# Substitutions in a nanobody designed against a DUF971 protein

The target was a DUF971 domain-containing protein from a Chloroflexota bacterium, and the sequence used may represent a single domain. The site consisted mainly of β-strands, one at the N-terminus and others from the middle of the chain, with small contributions from a loop and a helix.

Target sequence: MVEIMWEDGAHTTYTGEQLRWACPCAECRGEAGLPGRLSRVKALSAEELRVQDVTLVGQYALQIAFESGHATGLYTFNYLRRHLMQ

Starting nanobody (VHH, 124 residues): QVQLVESGGGLVQPGGSLRLSCAASGFSIDNYTVAWFRQAPGKEREGVSWLMVALNIKTYVDSVKDRFTISRHNANNTVYLQMNMLKPEDTAIYYCAARLGYRISTRKEEYDYWGQGTQVTVSS

Predicted starting complex, target first:
């Protein structure tokens, strides 16, 4: 589980499951009108849902790697805040 | 010289609480990621909770979710682990670890600095 305390005092939490299903990378969400890999899957394994690494990229995003080896998602802070608030 | 010192361990009954401290000296923890690992007898050292200090971004393993809280108090260069609803399986030596930069990893090899550990025993 990932937890962020925002500068405005808001507090958000994200489970590994939430992050994995919301992965913004082209493979997971699709690109150029093609459906993403996750649109065809009903369930993921525990290793696919468990967060292994969280790395700050620039000063604007988190790269999240899962135990399965999937690590191509770049979650901007705007995406993290807006995605779960909508 | 960089040094981490853990304190706050002890003997507690199941359901009880403890607060561990990791005091850093020789550097400011602001640019570091601080982690708590634990090692039970006969087991490998495993990660428990992590904090990117400057960003206040935290992670927890599932087994301690909603029971443990990692935090930092302003201006004292110390990271805390509040442990509530303690169970016998939480019995371990708890280690504080740190690495420069903003990378949380479950892999112990990613951390450069380690304390000597504090014993936590949960038993009736």
């Amino acid at each position: 589980m990932v937890e962020i305390m925002w500068e405005d005092g808001a507090h958000t939490t994200y489970t590994g499951e939430q992050l994995r299903w919301a992965c913004p990378c082209a493979e997971c969400r699709g690109e150029a009108g093609l459906p993403g890999r996750l649109s065809r899957v009903k369930a993921l394994s525990a290793e696919e849902l468990r967060v292994q690494d969280v790395t700050l990229v620039g000063q604007y995003a988190l790269q999240i790697a899962f135990e399965s080896g999937h690590a191509t998602g770049l979650y901007t802070f705007n995406y993290l805040r807006r995605h779960l608030m909508q | 010289q960089v040094q981490l010192v853990e304190s706050g361990g002890g003997l507690v009954q199941p359901g009880g609480s403890l607060r561990l401290s990791c005091a850093a000296s020789g550097f400011s923890i602001d640019n570091y990621t601080v982690a708590w690992f634990r090692q039970a007898p006969g087991k490998e050292r495993e990660g428990v909770s992590w904090l990117m200090v400057a960003l206040n971004i935290k992670t927890y393993v599932d087994s301690v979710k909603d029971r443990f809280t990692i935090s930092r108090h302003n201006a004292n260069n110390t990271v805390y682990l509040q442990m509530n609803m303690l169970k016998p399986e939480d019995t371990a030596i708890y280690y504080c670890a740190a690495r420069l930069g903003y990378r949380i990893s479950t892999r112990k090899e990613e951390y450069d600095y380690w304390g000597q550990g504090t014993q936590v025993t949960v038993s009736s």

Every structure and every effect on binding described here was computed rather than measured, and is at best a plausible estimate. Residues are numbered sequentially along each chain, without an antibody numbering scheme.

In the starting model, the binder's CDR2 and adjoining framework lay along target Met1 to Met5, while CDR3 ran beside target Gln52 to Leu56. Each variant was made from, and compared with, the best design so far, termed the reference.

## Ala54Ser

Ala54Ser, in the binder's CDR2, was predicted to leave binding essentially unchanged. Neither alanine nor serine made a persistent contact with the target, so the added hydroxyl apparently had no partner there. The starting design remained the reference.

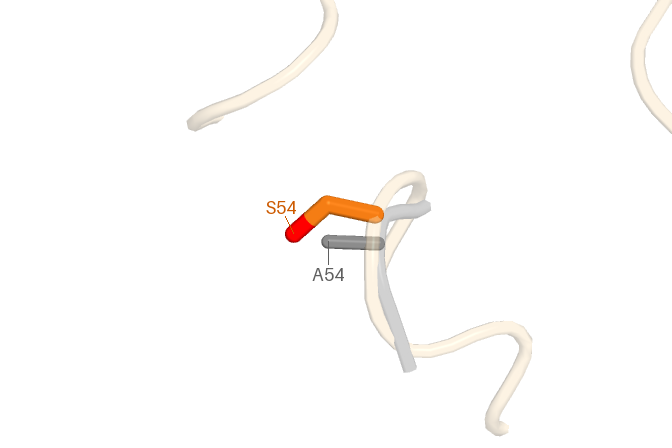
Ala54Ser, with the old side chain in gray and the new one in orange; target residues, blue in the close-ups, are here too distant to be drawn. Only one of the repeated predictions is pictured each time, with dashes for its possible hydrogen bonds; only those that persist from model to model count as bonds in the text.

## Thr33Val

In CDR1, Thr33Val was predicted to improve binding, and this variant became the reference. Neither residue engaged the target steadily, and elsewhere binder Met52 lost its packing against target Val54, so the contacts did not explain the gain. Exchanging a hydroxyl for a methyl group may have helped to settle the binder's own loops.

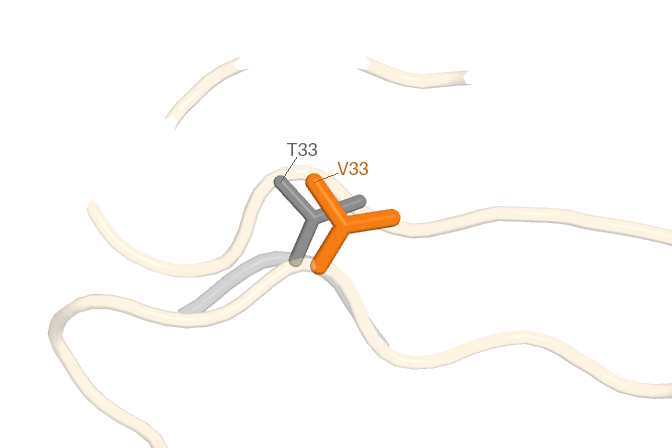
Thr33Val, with no target residue near enough to be drawn.

## Ile104Phe

The CDR3 substitution Ile104Phe was predicted to impair binding severely and was discarded. Phenylalanine kept the backbone hydrogen bond to target Val54 and added packing against that residue. Meanwhile, binder Arg107 gained a salt bridge to target Asp53, and binder Thr59 lost contact with target Val2. These shifts suggested that the ring could be accommodated only by disturbing the wider fit.

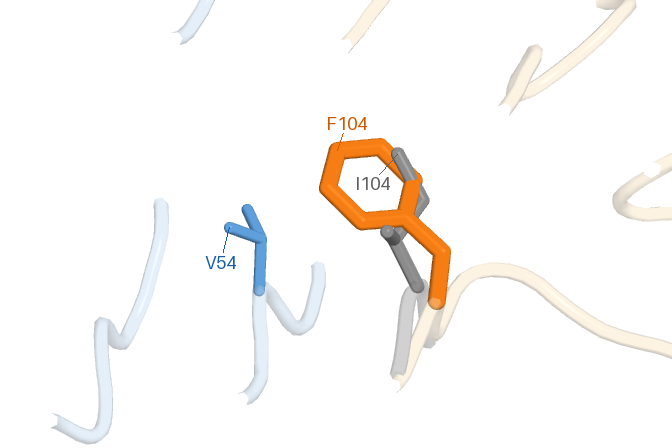
Ile104Phe beside target Val54.

## Thr59Ile

Predicted binding was about the same with Thr59Ile in CDR2. Threonine had packed against target Val2, whereas isoleucine also reached target Val54, and binder Thr106 gained a hydrogen bond to the backbone of target Gln52. Although a nonpolar side chain suited these valines chemically, the additions brought no clear benefit, and the reference kept threonine.

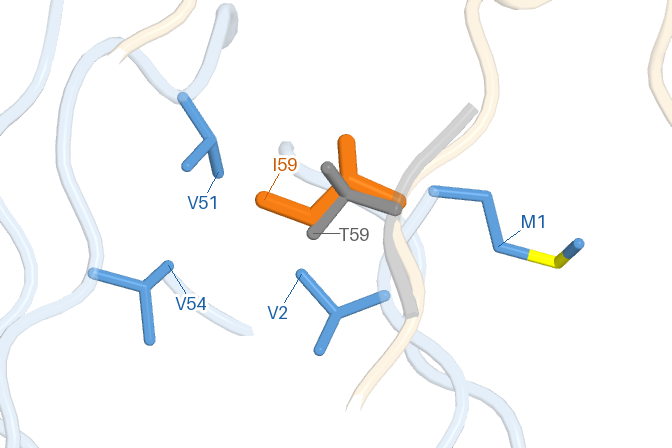
Thr59Ile among target Met1, Val2, Val51 and Val54.

## Arg107Gly

Arg107Gly, in CDR3, was predicted to impair binding and was not retained. The arginine had rested against target Gln52, while glycine made no lasting contact. The cost may have reflected this lost packing, the greater backbone freedom that glycine gives a loop, or both.

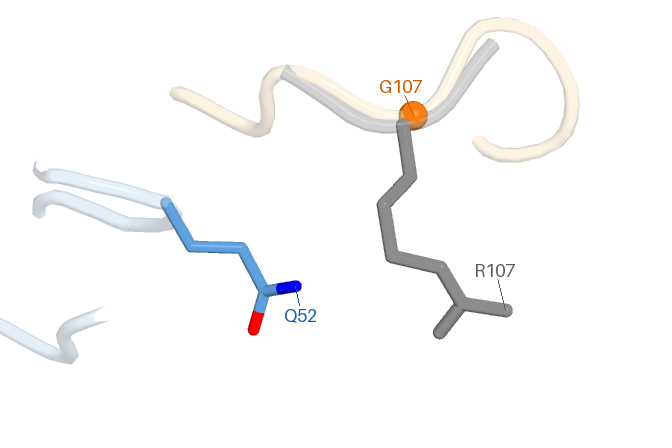
Arg107Gly near target Gln52.

## Leu100Phe

No appreciable change in binding was predicted for Leu100Phe, also in CDR3. Neither leucine nor the larger aromatic residue touched the target consistently, so the extra hydrophobic surface presumably went unused. The reference stood.

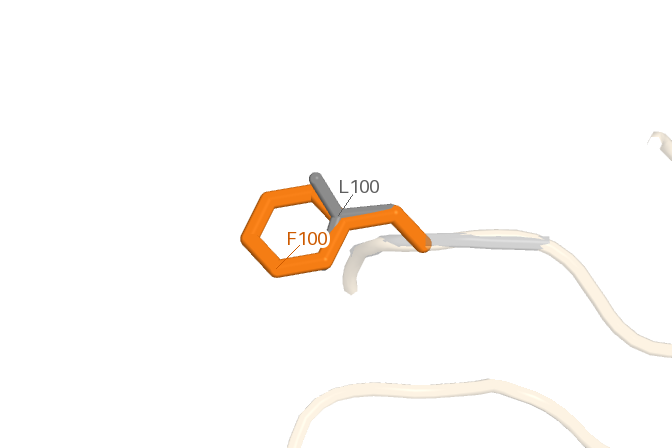
Leu100Phe, with the target too far away to appear.

## Ile57Gly

With Ile57Gly in CDR2, binding was predicted to be greatly impaired, and isoleucine was kept. Its side chain had packed against target Leu62 and Phe77, a hydrophobic patch formed where a strand met the helix. The glycine variant could not be placed on the target with confidence, which suggested that covering this patch helped to anchor the whole binder.

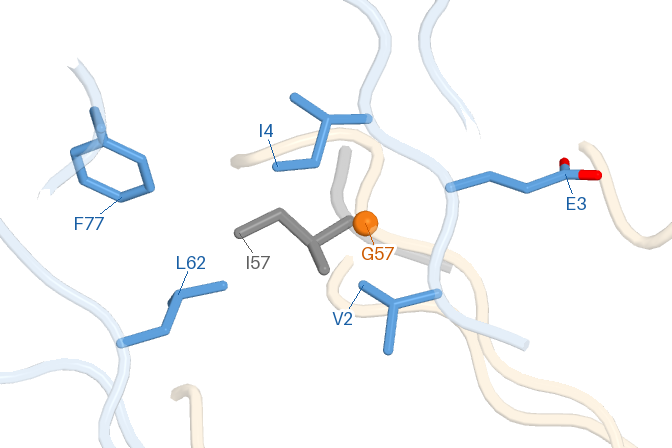
Ile57Gly with target Val2, Glu3, Ile4, Leu62 and Phe77.

## Arg103His

Arg103His in CDR3 had little predicted effect on binding and was not adopted. Arginine had formed a salt bridge with target Asp53 and leaned on target Thr55. Histidine instead hydrogen-bonded to that aspartate and packed against both residues, apparently an adequate exchange for the charge pair.

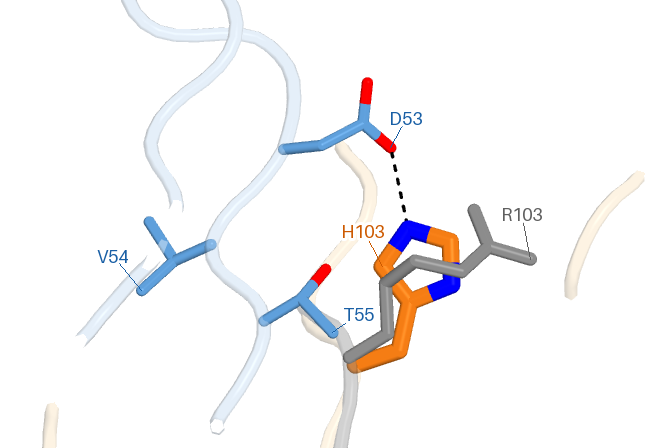
Arg103His alongside target Asp53, Val54 and Thr55.

## Lys58Arg

The conservative CDR2 substitution Lys58Arg was predicted to be neutral for binding. Arginine preserved both the backbone hydrogen bond and the packing with target Glu3, and added a salt bridge to it. Surface charge pairs often yield little because they compete with water, which may have applied here. Lysine stayed in the reference.

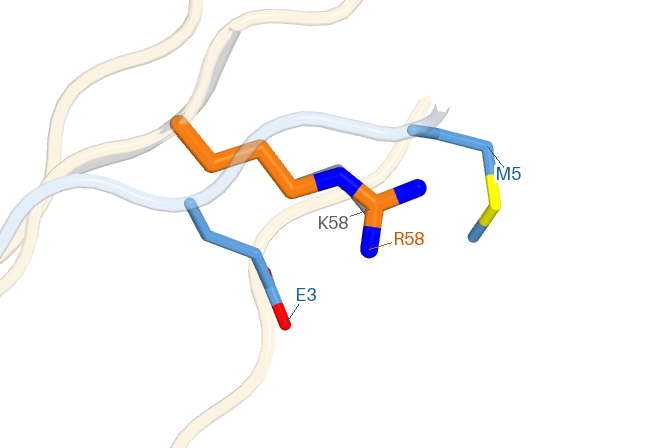
Lys58Arg next to target Glu3 and Met5.

## Leu55Tyr

Leu55Tyr, also in CDR2, was predicted neither to improve nor to impair binding, and it was not carried forward. Tyrosine packed against target Leu56 as leucine had, and binder Met52 gained contact with the same residue. The position appeared to have room for either an aliphatic or an aromatic side chain.

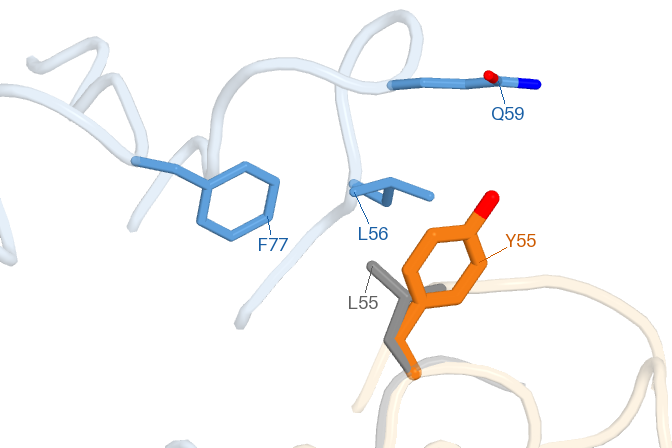
Leu55Tyr with target Leu56, Gln59 and Phe77.

## Met52Asp

Met52Asp in CDR2 was predicted to impair binding sharply and was rejected. In the reference, methionine only grazed target Val54 and Leu56, yet with aspartate no reliable binding orientation emerged. The loss of such light contacts seemed an insufficient cause. More plausibly, a charged carboxylate was poorly tolerated beside these nonpolar residues, or methionine had been supporting the binder's own loops.

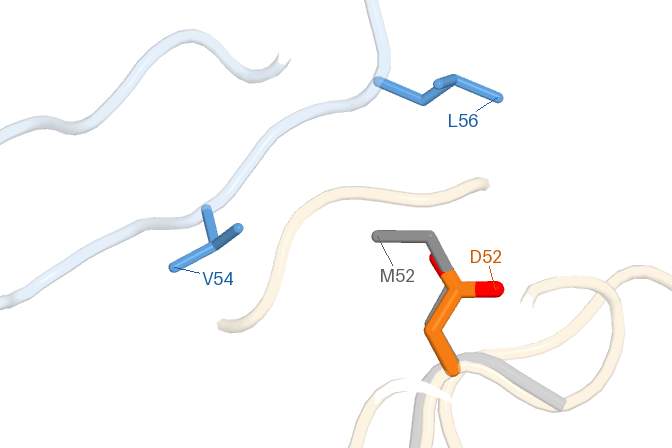
Met52Asp, laid onto the pose of the reference, near target Val54 and Leu56.

## Thr106Leu

For Thr106Leu in CDR3, the prediction was impaired binding, so threonine was retained. Both residues formed a backbone hydrogen bond with target Gln52 and packed against it, leaving the difference unexplained by the contacts. A small, polar, β-branched residue may have been better suited to this position beside a glutamine.

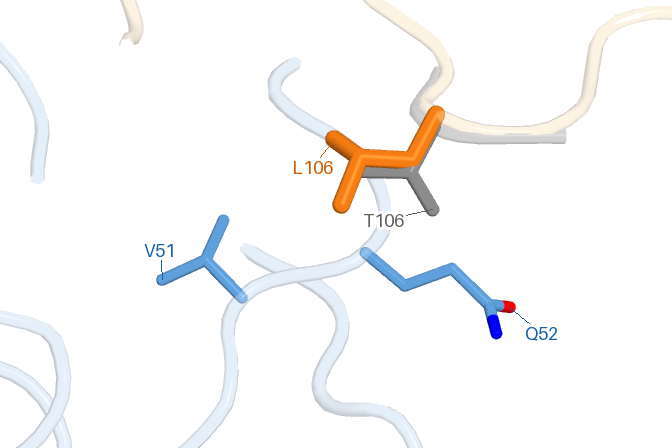
Thr106Leu beside target Val51 and Gln52.

## Tyr102Gln

Tyr102Gln in CDR3 left predicted binding much as it was, and the reference did not change. Glutamine reproduced the tyrosine's backbone hydrogen bond and packing with target Leu56. The aromatic ring thus seemed dispensable, as would be expected if this position acted largely through its main chain.

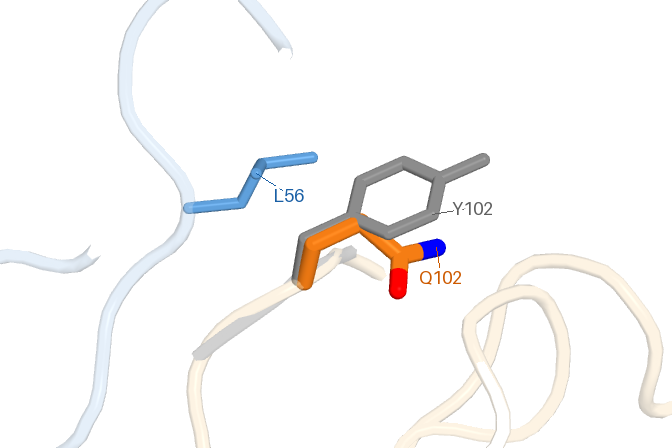
Tyr102Gln against target Leu56.

## Thr59Gly

Removing a CDR2 side chain through Thr59Gly made little difference to predicted binding. Packing against target Val2 disappeared, and glycine merely brushed target Met1. The threonine contact therefore appeared to contribute little, although the variant offered no advantage and was set aside.

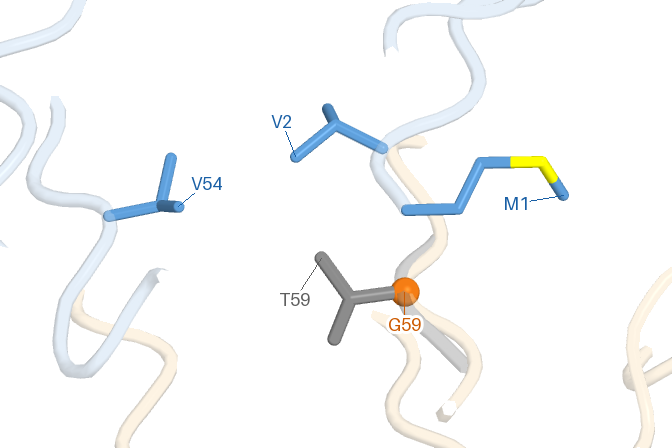
Thr59Gly with target Met1, Val2 and Val54.

## Ile57Phe

Ile57Phe in CDR2 was predicted to impair binding severely and was not kept. Where isoleucine had fitted against target Leu62 and Phe77, phenylalanine gave no dependable model of the complex. Taken with the glycine variant, this implied that hydrophobicity alone was insufficient, and that the patch called for a side chain of particular size and shape.

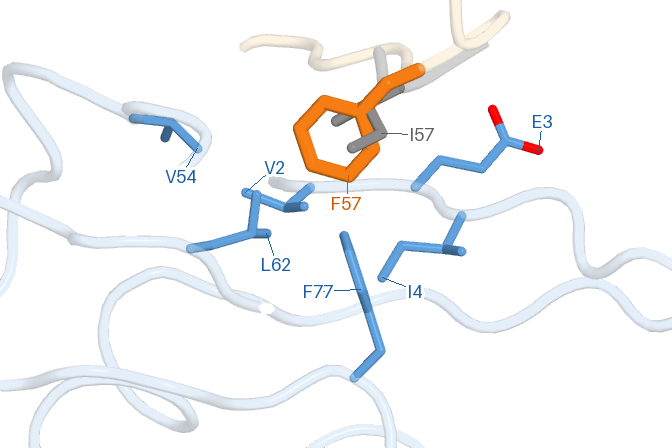
Ile57Phe among target Val2, Glu3, Ile4, Val54, Leu62 and Phe77.

## Ile104Trp

Ile104Trp in CDR3 brought a large impairment in predicted binding, and isoleucine was retained. Tryptophan maintained the backbone hydrogen bond to target Val54 and added packing against target Val51, Gln52 and Val54, while binder Ile57 gained contact with target Ile4. As with phenylalanine, broader contact accompanied a much poorer result. A bulky ring may have strained the pairing of the two backbones, for which the strand-favoring isoleucine was probably better suited.

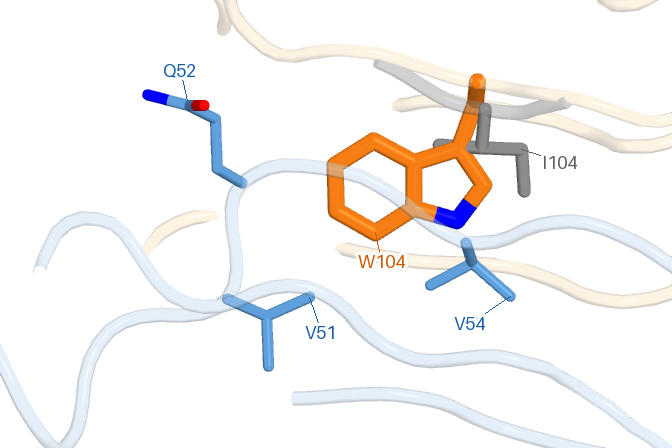
Ile104Trp beside target Val51, Gln52 and Val54.

## Asn56Leu

Binding was predicted to be largely unaffected by Asn56Leu in the binder's CDR2. Leucine packed against target Met5, as asparagine had, and a backbone hydrogen bond to that residue appeared. Neither this bond nor the nonpolar match with methionine gave an evident benefit, so asparagine remained.

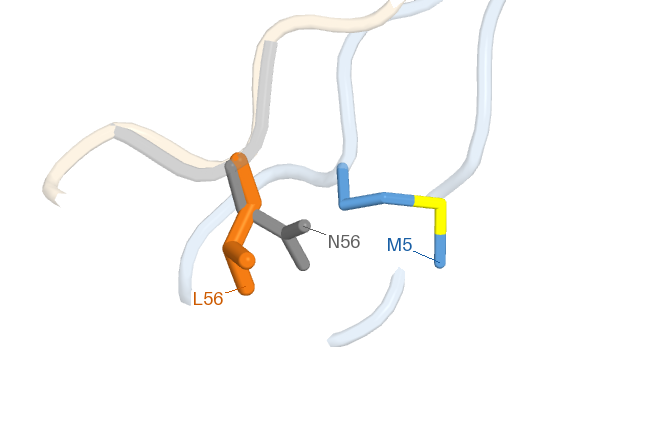
Asn56Leu next to target Met5.

## Thr59Leu

Thr59Leu in CDR2 was predicted to improve binding, and it joined Thr33Val in a new reference. Leucine kept the contact with target Val2 and extended to target Val51, spanning the N-terminal strand and the loop residue beside the CDR3 site. Binder Thr106 also gained a hydrogen bond to the backbone of target Gln52, but that bond had accompanied Thr59Ile without benefit. The likelier explanation was that leucine, which branches farther from the backbone, reached a hydrophobic surface that threonine, isoleucine and glycine had not.

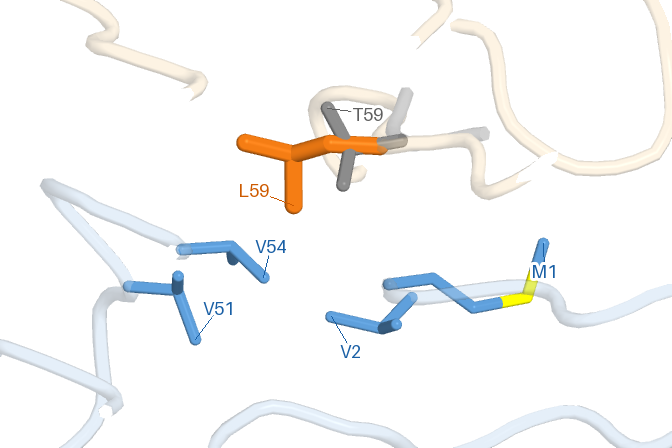
Thr59Leu among target Met1, Val2, Val51 and Val54.

## Arg103Leu

Against the new reference, Arg103Leu in CDR3 was predicted to bind about equally well and was not adopted. The salt bridge to target Asp53 and the contact with target Thr55 gave way to simple packing against the aspartate, while binder Tyr60 gained packing with target Glu3. Together with the histidine variant, this suggested that a positive charge was not required here.

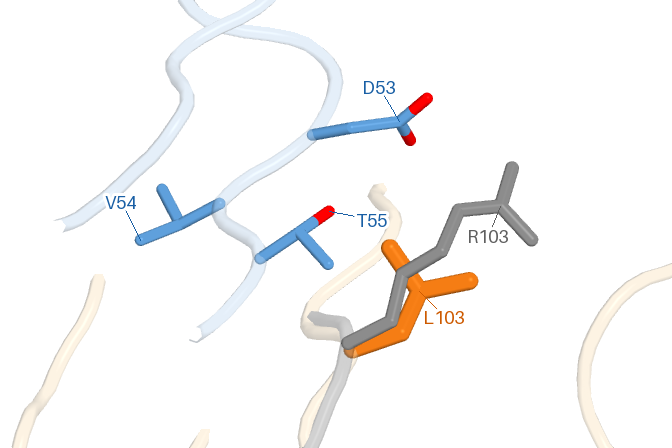
Arg103Leu alongside target Asp53, Val54 and Thr55.

## Thr33Val + Thr59Leu

The best design overall carried Thr33Val + Thr59Leu. It was predicted to bind far better than the starting nanobody, and its interface was modelled with confidence.

Final sequence: QVQLVESGGGLVQPGGSLRLSCAASGFSIDNYVVAWFRQAPGKEREGVSWLMVALNIKLYVDSVKDRFTISRHNANNTVYLQMNMLKPEDTAIYYCAARLGYRISTRKEEYDYWGQGTQVTVSS

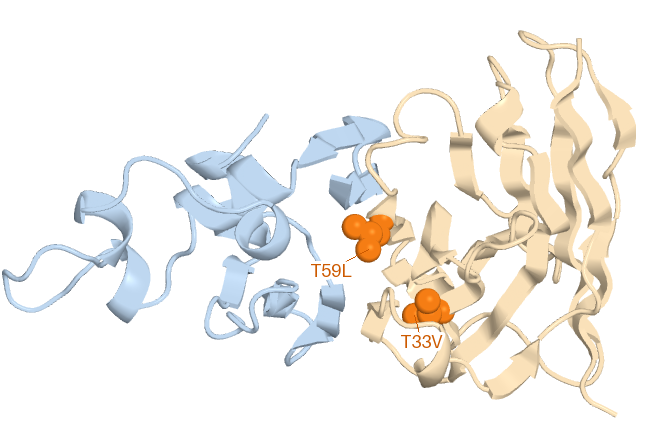
The whole final complex, with the target in pale blue, the binder in pale orange and the side chains of Thr33Val + Thr59Leu as orange spheres.

## What the predictions favored

The predictions favored a binder that paired its backbone with two target strands and fitted aliphatic side chains onto the neighboring hydrophobic surface. Binder Lys58 and Tyr60 made backbone hydrogen bonds to target Glu3 and Met1, respectively, while binder Tyr102, Ile104 and Thr106 did so to target Leu56, Val54 and Gln52.

Among the side chains tried, isoleucine was preferred at binder position 57, where it finally lay against target Ile4, Leu62 and Phe77, and leucine at position 59, against target Val2 and Val51. The binder also fared best with methionine at 52, isoleucine at 104, threonine at 106 and arginine at 107, and with valine at 33 despite its lack of steady target contact. Binder positions 54, 55, 56, 58, 100, 102 and 103 tolerated the alternatives tested, and neither adding a salt bridge at 58 nor removing one at 103 mattered appreciably.

The changes most strongly disfavored were glycine or phenylalanine at 57, a large aromatic residue at 104 and aspartate at 52, with lesser penalties for leucine at 106 and glycine at 107. Predicted binding to this target appeared to depend more on well-fitted nonpolar side chains and unstrained backbone pairing than on extra bulk or extra charge pairs.